# Antibody side chains against a DUF4936 family protein

The target is a DUF4936 family protein from Undibacterium: MNCYIYFKASAGKEAEVLQQERLLQNLMRQAYQQSSGLQRRPTEQDGMHTWMEIYHQVTSDFEQRLELAYAQTGLKQLQSGERHMEYFLDVDLCA

The starting antibody Fv, with heavy (HC) and light (LC) chains each numbered sequentially: VH: QVQLQESGPGLVKPSQTLSLTCSFSGFSLSKDSGAVGWIRQPSGKGLEWLAHIYYFDAERYNPSLKSRLTISKDTSKNQVSLKITSVTAADTAVYFCARSGNNIFAIDSWGQGTLVTVSS VL: DIQMTQSTSSLSASVGDRVTITCRASQSINNALNWYQQKPGKAVKLLIYWTSKLQSGVPSRFSGSGSGTDYTLTISSLQQEDFATYFCQQFSRFPWTFGQGTKLEIK

Here is the predicted structure of the unmutated complex.
Amino acid sequence: MNCYIYFKASAGKEAEVLQQERLLQNLMRQAYQQSSGLQRRPTEQDGMHTWMEIYHQVTSDFEQRLELAYAQTGLKQLQSGERHMEYFLDVDLCA
Amino acid sequence: QVQLQESGPGLVKPSQTLSLTCSFSGFSLSKDSGAVGWIRQPSGKGLEWLAHIYYFDAERYNPSLKSRLTISKDTSKNQVSLKITSVTAADTAVYFCARSGNNIFAIDSWGQGTLVTVSS
Amino acid sequence: DIQMTQSTSSLSASVGDRVTITCRASQSINNALNWYQQKPGKAVKLLIYWTSKLQSGVPSRFSGSGSGTDYTLTISSLQQEDFATYFCQQFSRFPWTFGQGTKLEIK
Repeated sequence: MNCYIYFKASAGKEAEVLQQERLLQNLMRQAYQQSSGLQRRPTEQDGMHTWMEIYHQVTSDFEQRLELAYAQTGLKQLQSGERHMEYFLDVDLCA
Repeated sequence: QVQLQESGPGLVKPSQTLSLTCSFSGFSLSKDSGAVGWIRQPSGKGLEWLAHIYYFDAERYNPSLKSRLTISKDTSKNQVSLKITSVTAADTAVYFCARSGNNIFAIDSWGQGTLVTVSS
Repeated sequence: DIQMTQSTSSLSASVGDRVTITCRASQSINNALNWYQQKPGKAVKLLIYWTSKLQSGVPSRFSGSGSGTDYTLTISSLQQEDFATYFCQQFSRFPWTFGQGTKLEIK
């Protein structure tokens, strides 16, 4: 089970978003041994970047653990609008 | 073996900048996990978390102090510093250097504190 | 900010007594709570983390419990060296906040 989290933030706040996402990544790794990735769309739209956090092989506690770590960061103040959380399964095309 | 030692001016006049230094040993803040920060205690009052800095340079500040705070680290000297600008009598307190190590959500090591008095 | 309230500011007890210190959060903190001991002239000491987990090197007479908004620190048999001020601290949300402390005085 993988979890993908999308949000928008002002393009002018890219450095701040990266700082807070690095904090989030380190908290998840240190507290829960949960690795993560971070991506964004290559270009802005209406002055906004779209960011994506990527978590592989999440556990049943993942949402609670992420909530605690996220609440330590300044990400809520940097985000524009809602944070969207979606779950995906890996699909084997050769089976 | 973790030790933290605060160093400060003792007495500061109102409107000046208060500078504090924490010298630590038993860990490194350059490539290890964790954070070092500052907590203060006004006389007869509770503890107030001020700021901390992580080994990867992320900084977090108590928003109630309206960005009067600056935290920085010097990893080559194993030191963390705090500056508080435009001090008033309300900034009179014992200032503690503190560490969150393997348990990143707890303050597992504290210095003994240093008293700073703001008085004209 | 989450406010942490320790309703008792000072408590007197005798050696051997069972002592309970309480801490209340202004909103649910889901067990994200630590306890600290402060003695005059000494560094503050972490006693309990995550509500109930005993920090290494802390005597087993100390224990913690609670949930939601209500948390307790218990000393099962008070010793002479337990004269101190005790603080709770939440880490559920930034910024981290402390209770105002409970001073334990030994008769």

All structures and outcomes here are computed predictions, and none has been checked by experiment.

## The heavy chain near target R29 and Q30

HC S33 only grazes target Q30, so what does HC S33N do? Predicted affinity holds about level, and the start remains the template, the best design so far. Asparagine makes the same marginal contact.

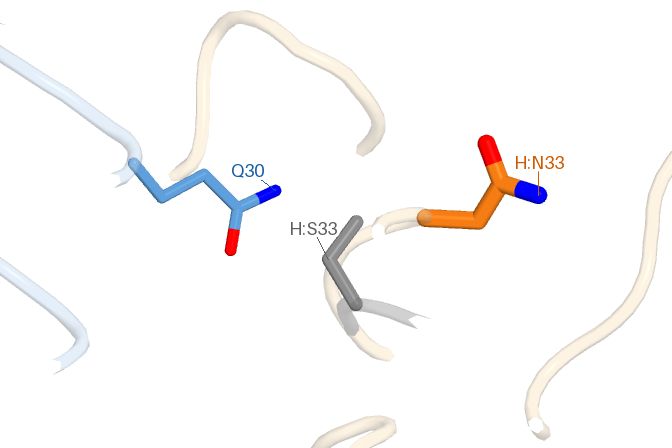
HC S33N beside target Q30, with the old side chain gray, the new one orange and the target blue. Only one of the repeated predictions is pictured each time, with dashes for its possible hydrogen bonds; a bond that most other predictions lack is treated as absent in the text.

What follows HC Y55K, which replaces a tyrosine hydrogen-bonded to target R29? Predicted affinity falls sharply, and the swap is dropped. The model finds no reliable binding position, possibly because lysine brings a positive charge near that arginine.

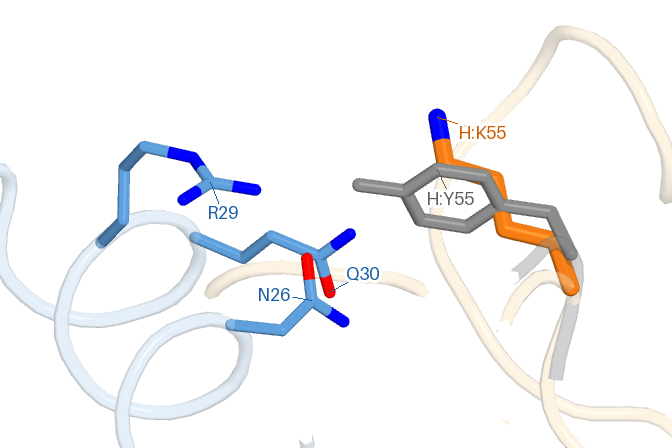
HC Y55K with target N26, R29 and Q30.

## CDR-L3 and the heavy-chain loops

LC F94 brushes target A71 and Q72. How does LC F94I fare? This candidate is more likely to bind, by the model, and becomes the template. Isoleucine rests against target Q72, and HC A58 now meets target L23. The smaller, branched side chain may let the Fv settle more snugly.

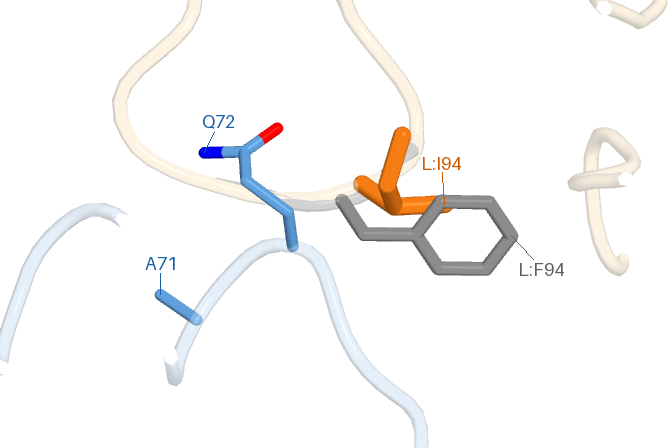
LC F94I with target A71 and Q72.

In this template, HC S33 touches and hydrogen-bonds to target Q30, while target Q72 bonds to the LC S92 backbone and lies against LC I94. What comes of HC S33Y + LC S92Y + LC I94F? Predicted affinity falls, so the template stands.

LC Y92 hydrogen-bonds to target E67 and touches target L68 and A71. HC Y33 and LC F94 keep their packing partners, but both serines' hydrogen bonds disappear, as does packing by HC A58 and R60. Those losses may outweigh the gains.

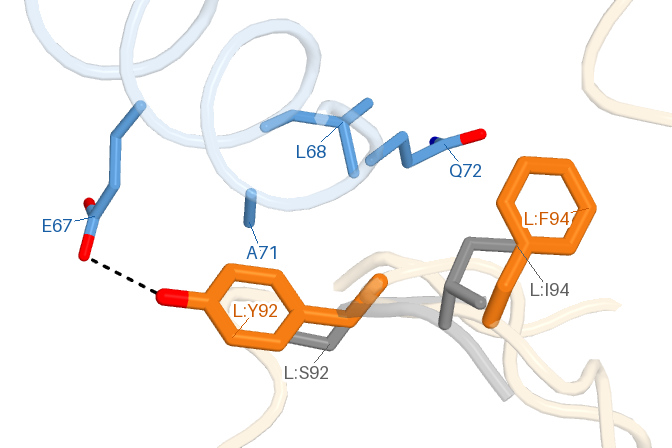
LC S92Y + LC I94F with target E67, L68, A71 and Q72.

What about HC S33E + HC Y54L + LC I94E, replacing the serine at target Q30, the tyrosine on target L23 and L27, and the isoleucine on target Q72? The model rates this candidate far less likely to bind, and it is set aside. Its placement is uncertain, so the cost of two new charges cannot be separated from that of the lost ring.

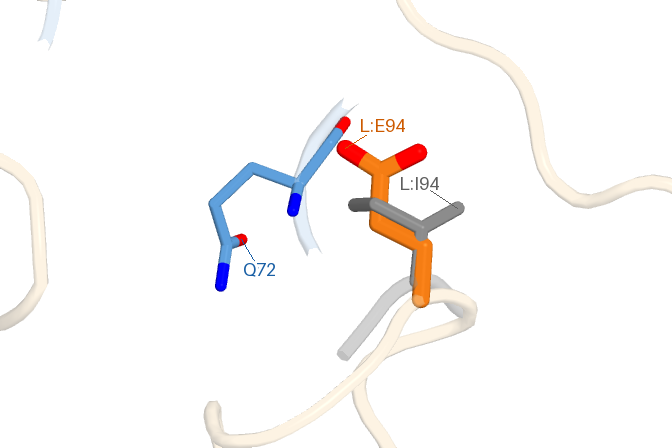
LC I94E near target Q72, overlaid on the template's pose.

## CDR-H1 and target Q30

HC G34 hardly reaches target Q30. Does HC G34P matter? Predicted affinity rises greatly, and proline joins the template. Its ring sits against target Q30, which also gains a hydrogen bond from the HC K31 backbone, although HC F105 leaves target A31. Proline probably holds the loop in a useful shape that flexible glycine cannot maintain.

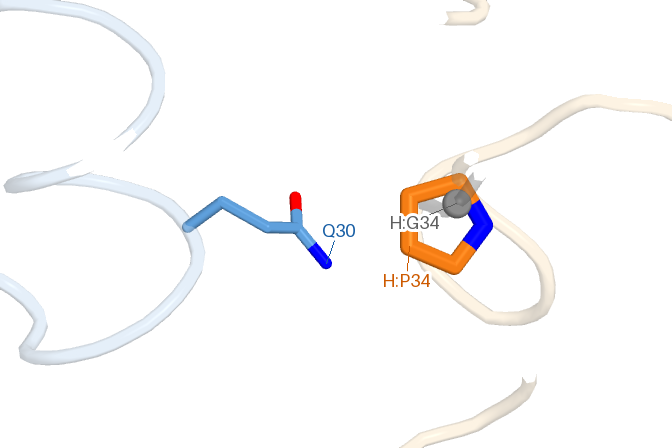
HC G34P with target Q30.

With the HC K31 backbone bonded to target Q30, what is the effect of HC K31S? The modelled chance of binding hardly moves, and lysine stays. Serine keeps the same bond, which suggests that the side chain contributes little.

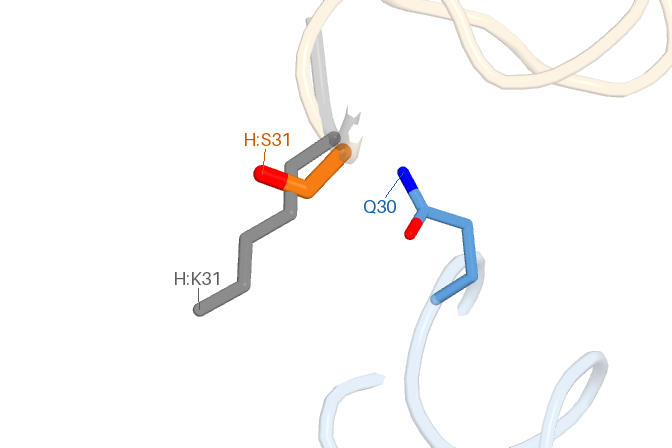
HC K31S with target Q30.

## CDR-H2 and CDR-H3 on the target helices

HC A58 touches target L23, and HC I104 touches target Q30. HC R60 lies against target L23 and T73 and hydrogen-bonds to the backbone of target Q72 and T73. How does HC A58L + HC R60Y + HC I104T compare? Predicted affinity drops steeply, and none of the swaps is kept. No dependable pose emerges. Crowding near target L23 is plausible, but no single swap can be blamed.

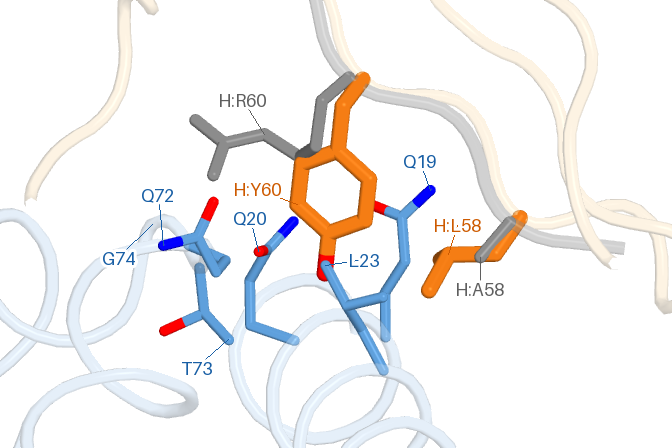
HC A58L + HC R60Y overlaid on the template's pose, with target Q19, Q20, L23, Q72, T73 and G74.

What happens when HC A58M alone replaces the alanine on target L23? By the model, binding becomes less likely, so alanine remains. Methionine reaches target Q19, R22 and L23, and HC F105 regains target A31, but HC R60 loses its bond to the target T73 backbone. The added bulk may displace that arginine.

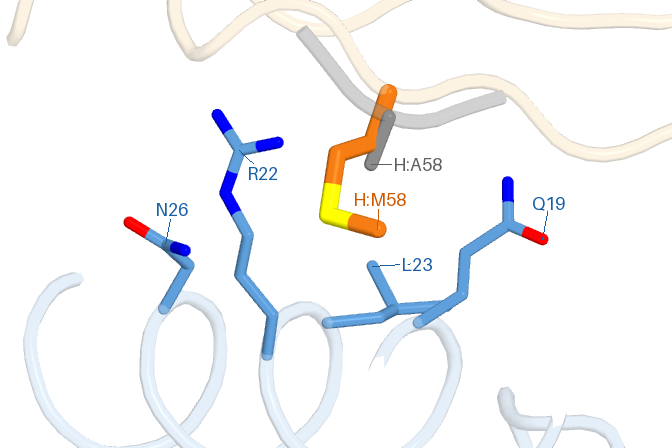
HC A58M with target Q19, R22, L23 and N26.

HC I104 contacts target Q30, HC F105 rests on target L68 and Q72, and LC N30 skims target Q64 and E67. Where does HC I104V + HC F105H + LC N30T lead? To a large fall in predicted affinity, leaving the template unchanged. The model cannot place this candidate with confidence. Reduced hydrophobic surface on CDR-H3 is one possible cause.

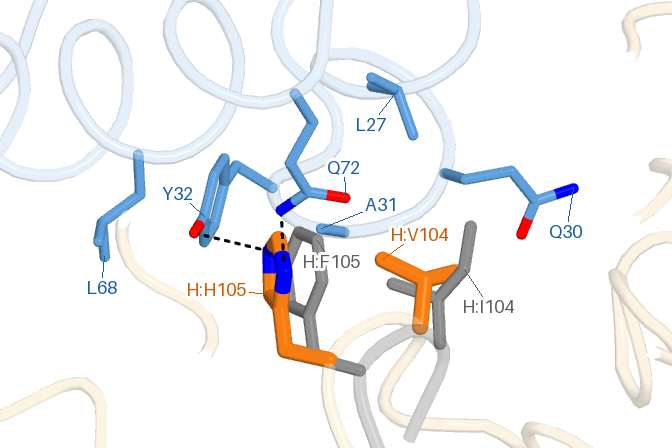
HC I104V + HC F105H with target L27, Q30, A31, Y32, L68 and Q72.

HC N102 has no lasting contact with the target. What does HC N102K bring? Predicted affinity is essentially unchanged, and the template stays. Lysine finds no steady partner either.

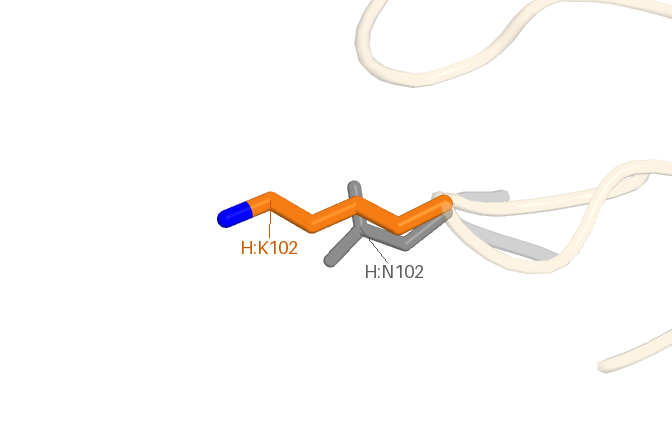
HC N102K, with no target residue close enough to draw.

HC R60 bridges target L23, Q72 and T73, whereas HC N102 and A106 make no stable target contact. How does HC R60Q + HC N102K + HC A106I perform? Predicted affinity rises, and all three swaps enter the template.

Glutamine gives up arginine's contacts with target L23 and T73, keeps the bond to the target Q72 backbone and adds one to target Q20. HC I104 gains target L27, and HC F105 gains target A31 and Y32. Since HC N102K was neutral alone, the benefit probably comes from glutamine's bonding, an indirect effect of HC I106 on its loop, or both.

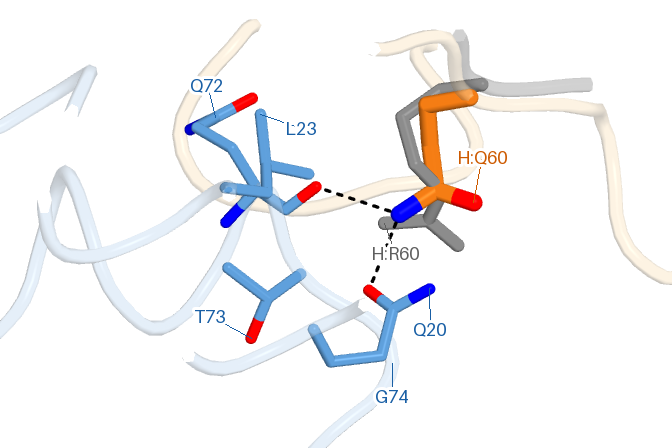
HC R60Q with target Q20, L23, Q72, T73 and G74.

## Around target Q30, Q72 and L23

Target Q30 bonds to the HC K31 backbone and touches HC P34. LC I94 lies on target Q72 and shares a backbone hydrogen bond with target A71. What results from HC K31S + HC P34G + LC I94L? The candidate is much less likely to bind, by the model, and is discarded.

CDR-H1 loosens its hold on target Q30, LC L94 retains only the packing, and HC Q60 loses target Q20. Removing proline is the likeliest cause, given the earlier single swaps, though leucine may contribute.

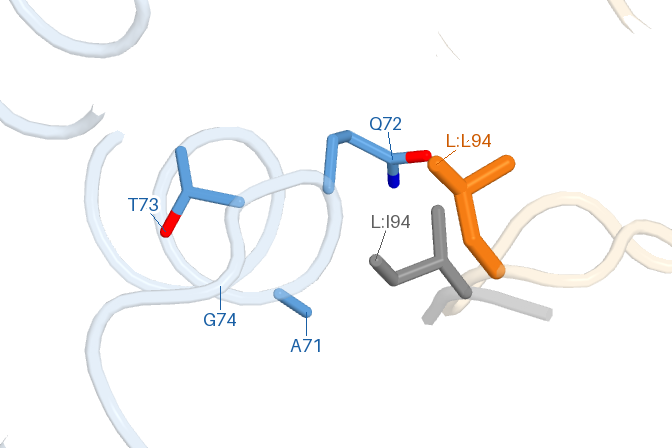
LC I94L with target A71, Q72, T73 and G74.

HC F56 presses against target L23 and N26. What does HC F56I change? Predicted affinity falls a long way, so phenylalanine stays. Isoleucine touches target R22 and N26 but misses target L23. HC Y55 also loses its bond to target Q30, and LC F91 leaves target L68. Hydrophobicity alone appears insufficient here.

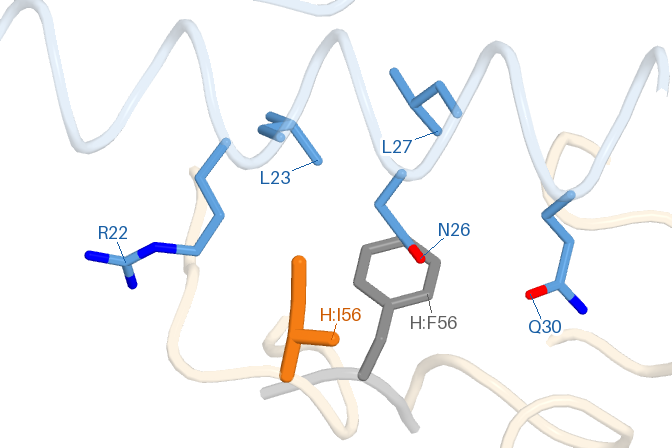
HC F56I with target R22, L23, N26, L27 and Q30.

And HC F56H, replacing that same ring on target L23 and N26? Modelled binding becomes far less likely, and the template holds. No trustworthy pose is available, but histidine's smaller, more polar ring presumably suits the target leucine poorly.

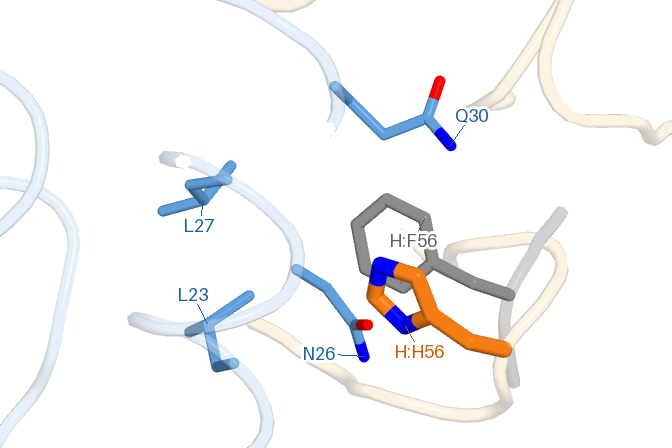
HC F56H with target L23, N26, L27 and Q30.

## The whole interface

The best candidate carries HC G34P + HC R60Q + HC N102K + HC A106I + LC F94I, with predicted affinity far above that of the start: VH: QVQLQESGPGLVKPSQTLSLTCSFSGFSLSKDSPAVGWIRQPSGKGLEWLAHIYYFDAEQYNPSLKSRLTISKDTSKNQVSLKITSVTAADTAVYFCARSGKNIFIIDSWGQGTLVTVSS VL: DIQMTQSTSSLSASVGDRVTITCRASQSINNALNWYQQKPGKAVKLLIYWTSKLQSGVPSRFSGSGSGTDYTLTISSLQQEDFATYFCQQFSRIPWTFGQGTKLEIK

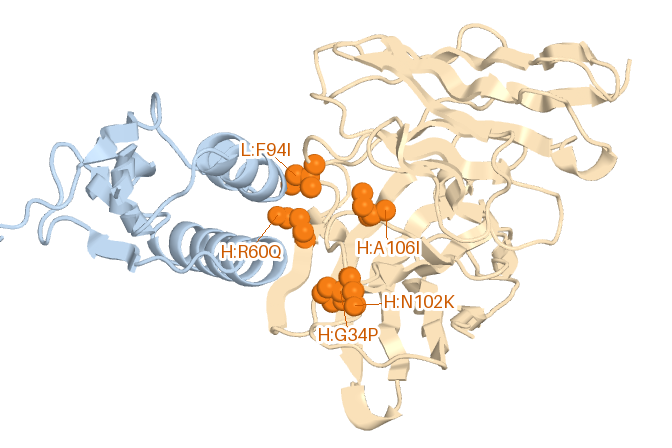
The final complex, with the target pale blue, the binder pale orange and side chains that differ from the start as orange spheres.

The predictions favor hydrophobic cover for the target's helical leucines: HC Y54 and F56 on target L23, HC Y54 and I104 on target L27, and HC F105 with LC W50 and F91 on target L68. Target glutamines supply the polar anchors. Target Q30 bonds to HC Y55 and the HC K31 backbone, while target Q72 engages HC Q60, LC W96 and the LC F91 backbone.

Single swaps point to rigid proline at HC 34, tyrosine at HC 55, phenylalanine at HC 56, small alanine at HC 58 and branched isoleucine at LC 94. HC 31, 33 and 102 tolerate the swaps tried alone. The predictions disfavor glycine at HC 34, lysine at HC 55, a smaller or more polar residue at HC 56, and bulk at HC 58, even when it adds contacts.